Target, a DUF4911 domain-containing protein from unclassified Bdellovibrionales (possibly one domain of it): MVSAIKKIIRVRKEDSAYVYFILESYEGITSYSTLDHRSGALYRDLELSIPPDFLSETEALLERLGDLVHELPAGAGDSAASGSG

Starting design, an 87-residue minibinder: MAEKIERIIEEIKKASEEEFKRLLIELDNLLKEFAREKIEEKGGKDERLKKLFTLYHELKKKIKKGEMSPEEAFFILSEIADIAINN

Computed backbone of the complex, before any changes:
Amino acid sequence: MVSAIKKIIRVRKEDSAYVYFILESYEGITSYSTLDHRSGALYRDLELSIPPDFLSETEALLERLGDLVHELPAGAGDSAASGSG
Amino acid sequence: MAEKIERIIEEIKKASEEEFKRLLIELDNLLKEFAREKIEEKGGKDERLKKLFTLYHELKKKIKKGEMSPEEAFFILSEIADIAINN
């Protein structure tokens, strides 16, 4: 068994409590941690930790959530893009 | 699953203050199961689900503050049950 797969998603602040409850309802296939955000930000970023055996199910969940969630690219901390962008 | 949610809500309406908190934990578990069922059926953008969980969030906030009147709790719980049954 390999390590958990990490995904970063962004949600609007106004939807965050709903999205948190949904993810907690699926804690058997994925877990999440809230990431830091700027004071006053209108979004929240979450890091999902996904067991590889449940990747397809987690991706299906994210698809059902539709545009409530926006998956950020791998390396969203911008180690390649220097943070000025 | 909606019938179980309605039943636990009726028990909450009859509960002592001590039982109320315990029954809310059970309701929380039932609502998680209900959410999974409905997300898989309808997707996550259903406005009725968002309303249900917004109401549930408000209920939990008032319980945490110790500011729950029986009348207000009954009203919120009844709305949650209505949404669950009609979904």
């Amino acid at each position: 068994m390999v390590s958990a797969i990490k995904k970063i998603i962004r949600v609007r602040k106004e939807d965050s409590a709903y999205v948190y409850f949904i993810l907690e309802s699926y804690e058997g296939i994925t877990s999440y941690s809230t990431l830091d955000h700027r004071s006053g930000a209108l979004y929240r970023d979450l890091e999902l930790s996904i067991p590889p055996d449940f990747l397809s199910e987690t991706e299906a969940l994210l698809e059902r959530l539709g545009d409530l969630v926006h998956e950020l690219p791998a390396g969203a901390g911008d180690s390649a893009a220097s943070g000025s962008g | 699953m909606a019938e179980k949610i309605e039943r636990i809500i009726e028990e909450i309406k009859k509960a002592s203050e001590e039982e109320f908190k315990r029954l809310l934990i059970e309701l929380d578990n039932l609502l998680k199961e209900f959410a999974r069922e409905k997300i898989e059926e309808k997707g996550g953008k259903d406005e009725r689900l968002k309303k249900l969980f917004t109401l549930y969030h408000e209920l939990k906030k008032k319980i945490k503050k110790g500011e729950m009147s029986p009348e207000e709790a009954f009203f919120i719980l009844s709305e949650i049950a209505d949404i669950a049954i009609n979904n």

The site is a largely helical surface of the target, where Y18, F21, I22, S25 and Y26 lie alongside R64, D67 and L68. The binder meets it with helix 2 (L31, K32, A35, R36, I39), a loop (G44, K45) and helix 3 (L49, K50, F53). All structures and binding effects here are model predictions, and experiments might show otherwise. Each trial modifies the best design so far, called the template.

Trial 1 substitutes K to R at position 60 and I to M at position 85. Should the pair be adopted, the target is predicted to be held more tightly. In helix 3, K60 makes no steady contact, whereas R60 lies against target F21 and forms a salt bridge with E24. Position 85, in helix 4, stays off the target, and binder L49 leaves target Y18. Arginine is the likelier contributor, but the substitutions are not separated. Both enter the template.

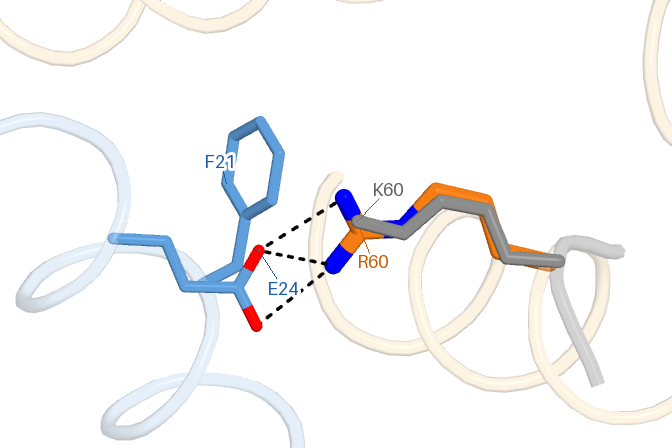
K to R at position 60 near target F21 and E24, with the old binder laid onto the new pose (old side chain gray, new orange, target residues blue). In every panel, a dashed line is a polar contact in that particular model; a bond that most other predictions lack is treated as absent in the text.

Trial 2 substitutes G to F at position 44. Predicted affinity turns out far lower. In the loop, the G44 backbone hydrogen-bonds to target Y18 and to the backbone of R64; with phenylalanine, no reliable binding arrangement emerges. The loop may need glycine's small size or conformational freedom to approach so closely.

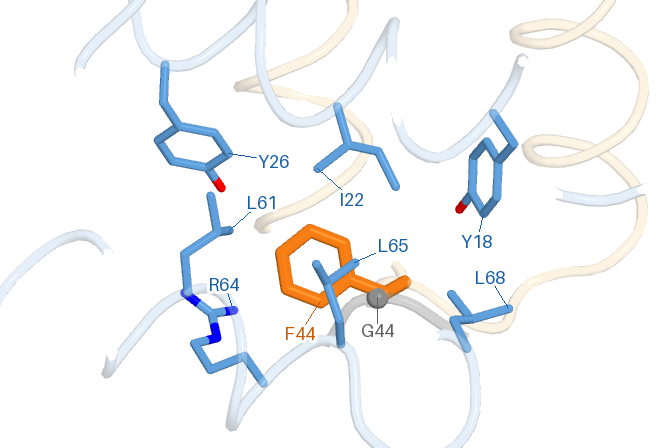
G to F at position 44, with target Y18, R64 and their neighbors.

In trial 3, the form with K to L at position 50 is computed to perform far worse than the template. Leucine keeps this helix 3 position against target Y18 but cannot form lysine's salt bridge with D15. Binder G44 loses its bond to Y18, R60 leaves F21, and K45 comes near the like-charged target R12. New contacts from binder I39 to L65 and E40 to Y26 evidently do not compensate.

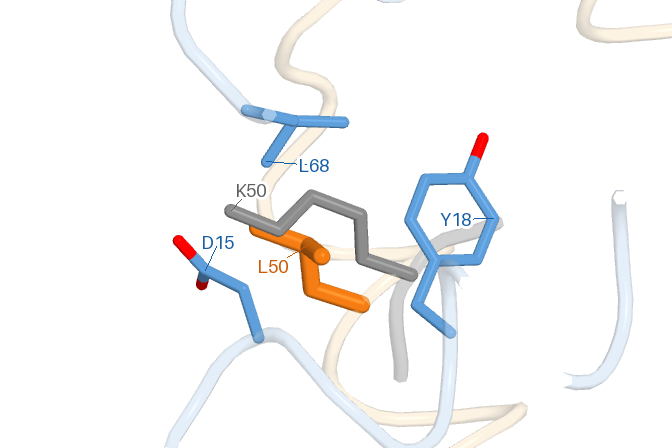
K to L at position 50, with target D15, Y18 and L68.

Trial 4 substitutes R to E at position 36. Should it be adopted, the predicted hold on the target is much weaker. From helix 2, R36 rests on target S25 and Y26 and hydrogen-bonds to the S25 backbone. The glutamate variant cannot be placed with confidence, plausibly because its shorter, acidic side chain cannot donate that bond.

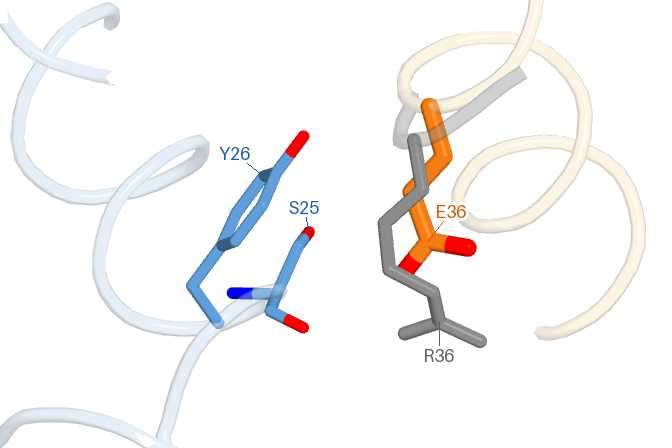
R to E at position 36, with target S25 and Y26.

In trial 5, modelled affinity following R to D at position 60 is far lower. Both the packing on target F21 and the salt bridge with E24 disappear, leaving no steady contact. Aspartate is short and shares the charge of E24, so repulsion may add to the loss.

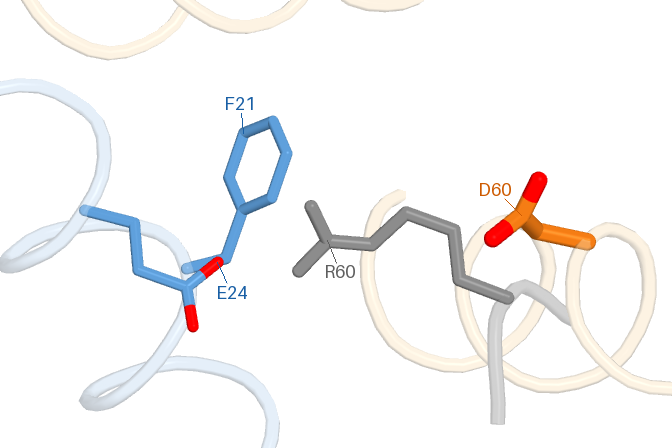
R to D at position 60, with target F21 and E24.

Trial 6 substitutes A to S at position 35, and this form is predicted to perform worse than the template. The helix 2 alanine only grazes target F21, I22 and S25; serine contacts F21 and hydrogen-bonds to S25. Binder L49 regains Y18 while K45 loses L68. The new bond may not repay the cost of burying a hydroxyl and of serine's lower helix preference.

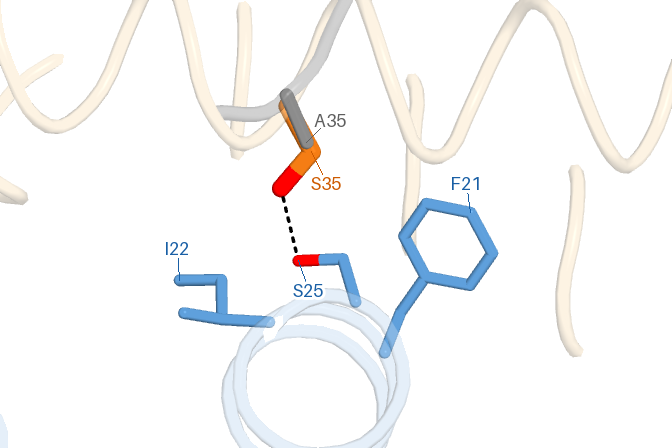
A to S at position 35, with target F21, I22 and S25.

Trial 7 substitutes L to M at position 31. With this change, the target is expected to be held more tightly. Both side chains reach from helix 2 to target F21, but further contacts appear elsewhere: binder I39 with Y26, K45 with L65, and K50 with L68. Flexible, unbranched methionine may let the whole interface settle more closely. M31 joins the template.

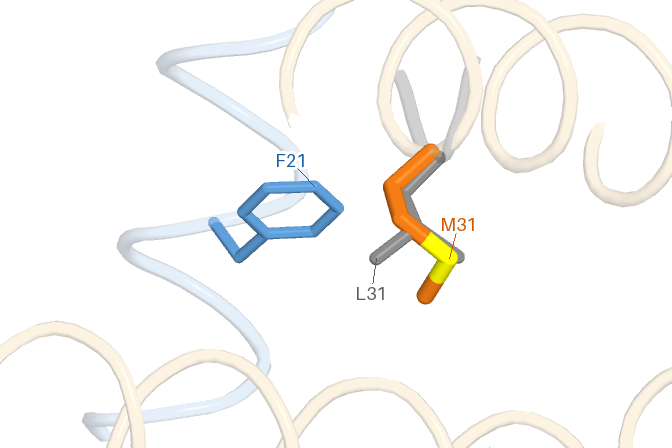
L to M at position 31, with target F21.

In trial 8, computed affinity following I to W at position 39 turns out far lower. The helix 2 isoleucine sits against target I22, Y26 and R64. Tryptophan keeps these, adds Y18, L61 and L65, and bonds to Y18 through its backbone. Other helix 2 residues also gain contacts, but binder G44 loses both hydrogen bonds and E40 loses its backbone bond to R64. The large ring appears to displace the loop, at a cost that extra packing does not cover.

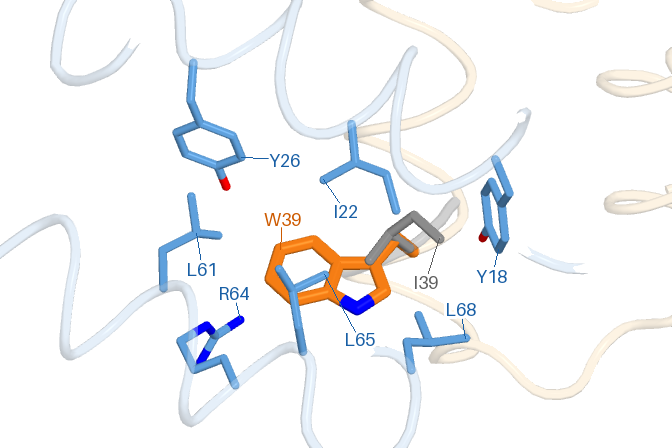
I to W at position 39 among target Y18, I22, Y26, R64 and their neighbors, with the old binder laid onto the new pose.

Trial 9 substitutes K to E at position 32, giving a form predicted to perform far worse than the template. The helix 2 lysine lies on target F21 and S25. Glutamate instead meets target S16 and Y20, hydrogen-bonding to the latter, and forms a salt bridge with target R44. Binder M31 leaves F21 and H57 leaves Y20. These changed partners suggest that the binder has shifted to a less favorable position.

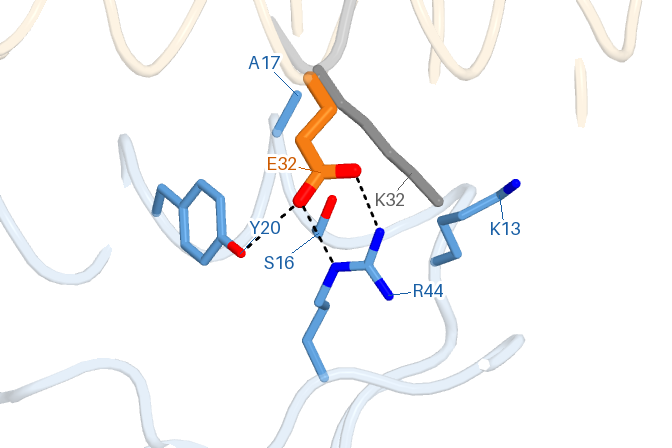
K to E at position 32 near target S16, Y20 and R44, with the old binder laid onto the new pose.

Trial 10 substitutes M to I at position 31. Should it be adopted, the modelled hold on the target is weaker. Isoleucine still touches target F21, so the contacts do not explain the decline. As with leucine, a branched side chain may adapt to the ring less well than methionine.

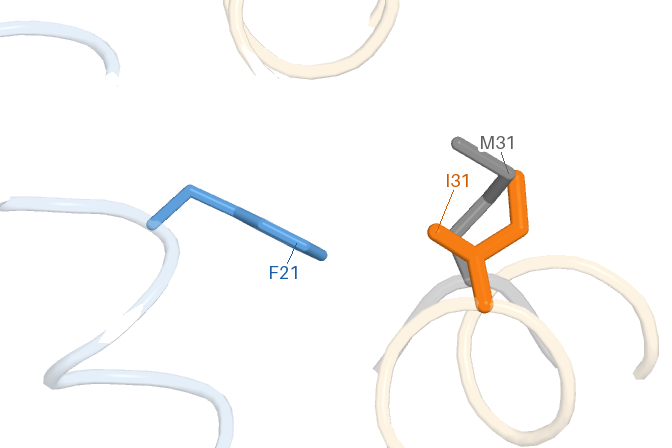
M to I at position 31, with target F21.

In trial 11, predicted affinity following H to Q at position 57 is about unchanged. From helix 3, histidine contacts target A17 and Y20, whereas glutamine contacts A17 and F21. Trading one aromatic partner for another seems roughly neutral, and the template keeps H57.

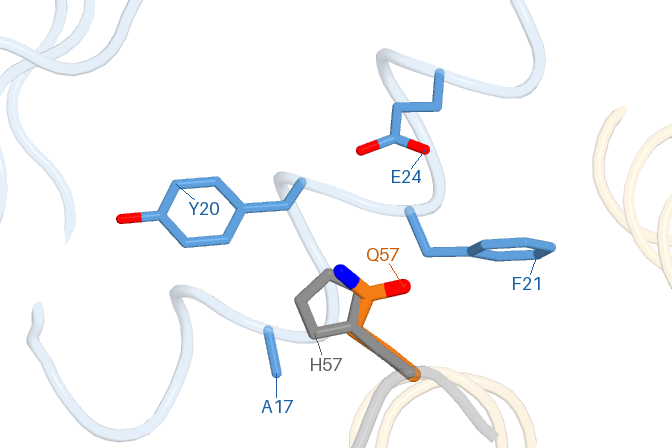
H to Q at position 57, with target A17, Y20, F21 and E24.

In trial 12, the form with R to P at position 36 is expected to perform far worse than the template. No dependable model of the complex results. Proline cannot supply arginine's hydrogen bond to the backbone of target S25, and it probably also distorts helix 2.

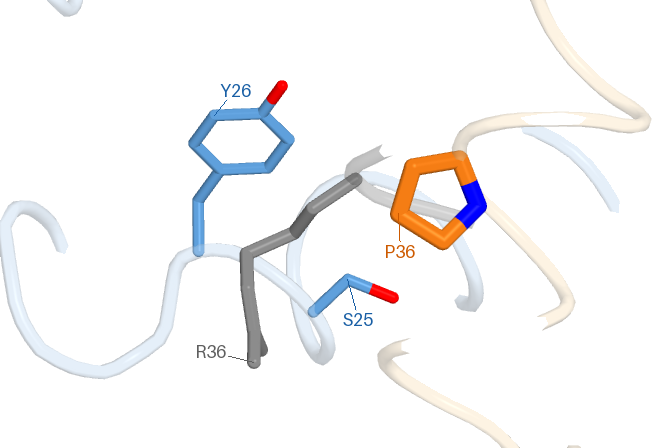
R to P at position 36, with target S25 and Y26.

Trial 13 substitutes R to Y at position 36 and G to M at position 44. Should both be adopted, the target is predicted to be held far more weakly. The binder's placement becomes uncertain. The original residues bond to target S25 and to Y18 and R64, respectively, and since other replacements at either position are damaging alone, the loss cannot be assigned to one.

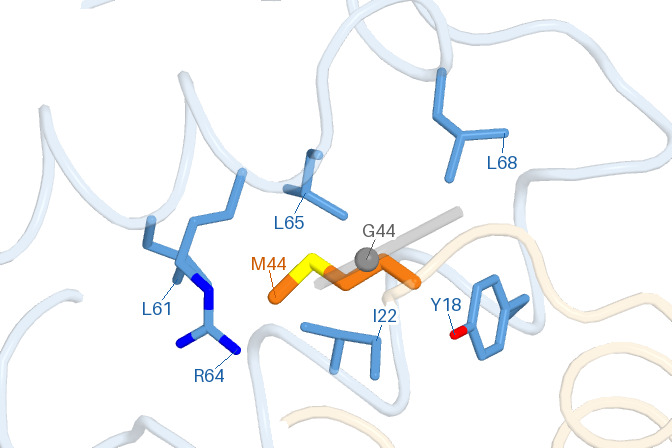
G to M at position 44, with target Y18, R64 and their neighbors.

In trial 14, computed affinity following H to Y at position 57 turns out higher. Tyrosine retains target A17 and Y20 and adds F21, although binder E40 loses its backbone bond to R64. The larger ring seems to span both target aromatics, where histidine and glutamine each reach only one. Y57 is carried into the template.

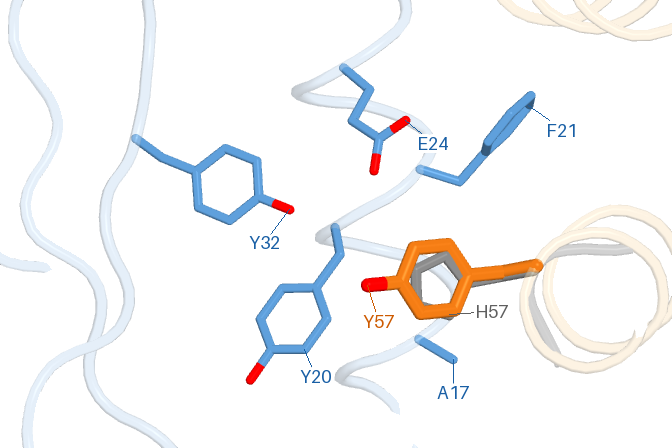
H to Y at position 57, with target A17, Y20, F21, E24 and Y32.

Trial 15 substitutes Y to G at position 57, and the modelled form performs far worse than the template. Glycine loses target Y20 and merely brushes A17 and F21. Removing the side chain probably leaves this patch uncovered and may also destabilize helix 3.

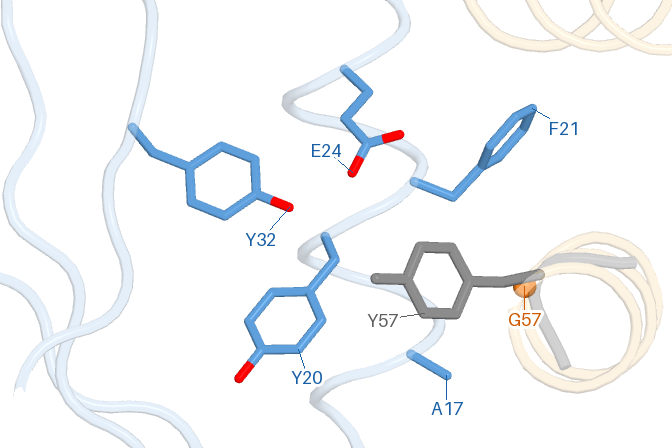
Y to G at position 57, with target A17, Y20, F21, E24 and Y32.

Trial 16 substitutes K to I at position 32. With this change, the target is expected to be held more weakly. Isoleucine preserves the contacts with target F21 and S25, but binder I39 loses Y26. Together with the glutamate result, this suggests that lysine's length or positive charge, near target E24, helps to seat helix 2.

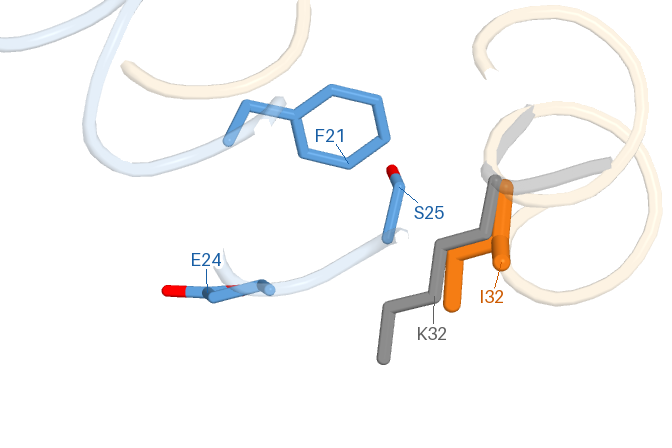
K to I at position 32, with target F21, E24 and S25.

In trial 17, predicted affinity following R to F at position 36 is far lower. Phenylalanine meets target I22 and R64 in place of S25 and Y26, and the hydrogen bond to the S25 backbone is gone. Binder K50 leaves L68 and E58 leaves A17. A nonpolar ring apparently finds other packing but cannot position the binder as arginine does.

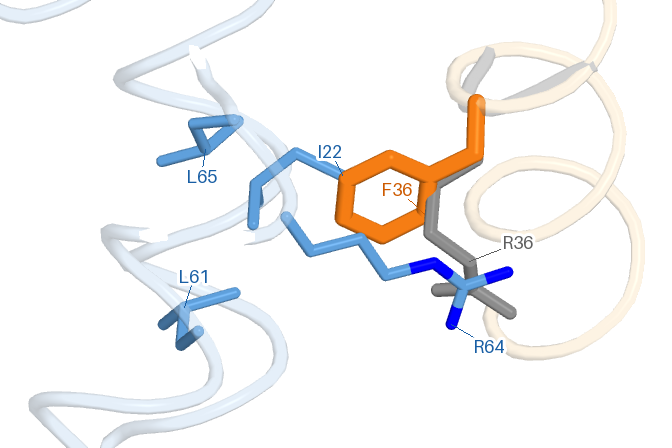
R to F at position 36 near target I22, L61, R64 and L65, with the old binder laid onto the new pose.

The best design overall is the template from trial 14, which carries M31, Y57, R60 and M85. It is predicted to bind far better than the starting design, with a confidently modelled interface.

Final sequence: MAEKIERIIEEIKKASEEEFKRLLIELDNLMKEFAREKIEEKGGKDERLKKLFTLYYELRKKIKKGEMSPEEAFFILSEIADIAMNN

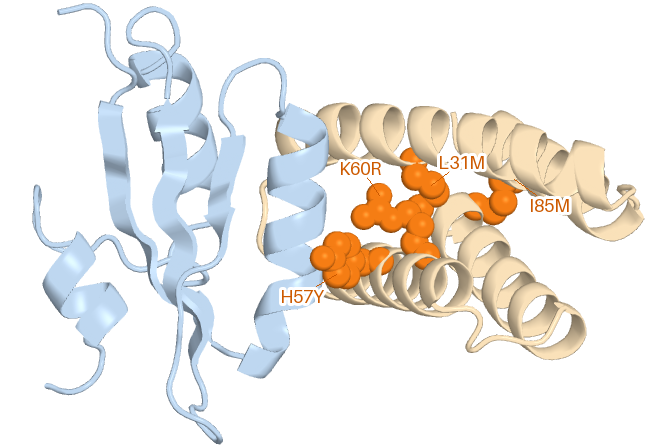
The final complex, with the target pale blue, the binder pale orange and side chains that differ from the start as orange spheres.

The predictions favor a binder that surrounds target F21, here with M31, K32, F53, Y56, Y57 and R60. Flexible methionine suits position 31 better than branched leucine or isoleucine, and tyrosine at position 57 covers target A17, Y20 and F21 together. Around this core they favor long, basic side chains: K32 against target S25, R36 bonded to its backbone, K50 paired with D15, and R60 paired with E24. Small or moderate residues suit the close approaches, with alanine at position 35, isoleucine at 39, and glycine at 44, whose backbone bonds to target Y18 and R64.

The predictions disfavor acidic residues at binder positions 32, 36 and 60, nonpolar replacements for K32, R36 or K50, glycine at 57, and added bulk at 39 or 44. An extra hydrogen bond or broader packing is not enough in itself, particularly when it comes at the expense of the loop's backbone bonds.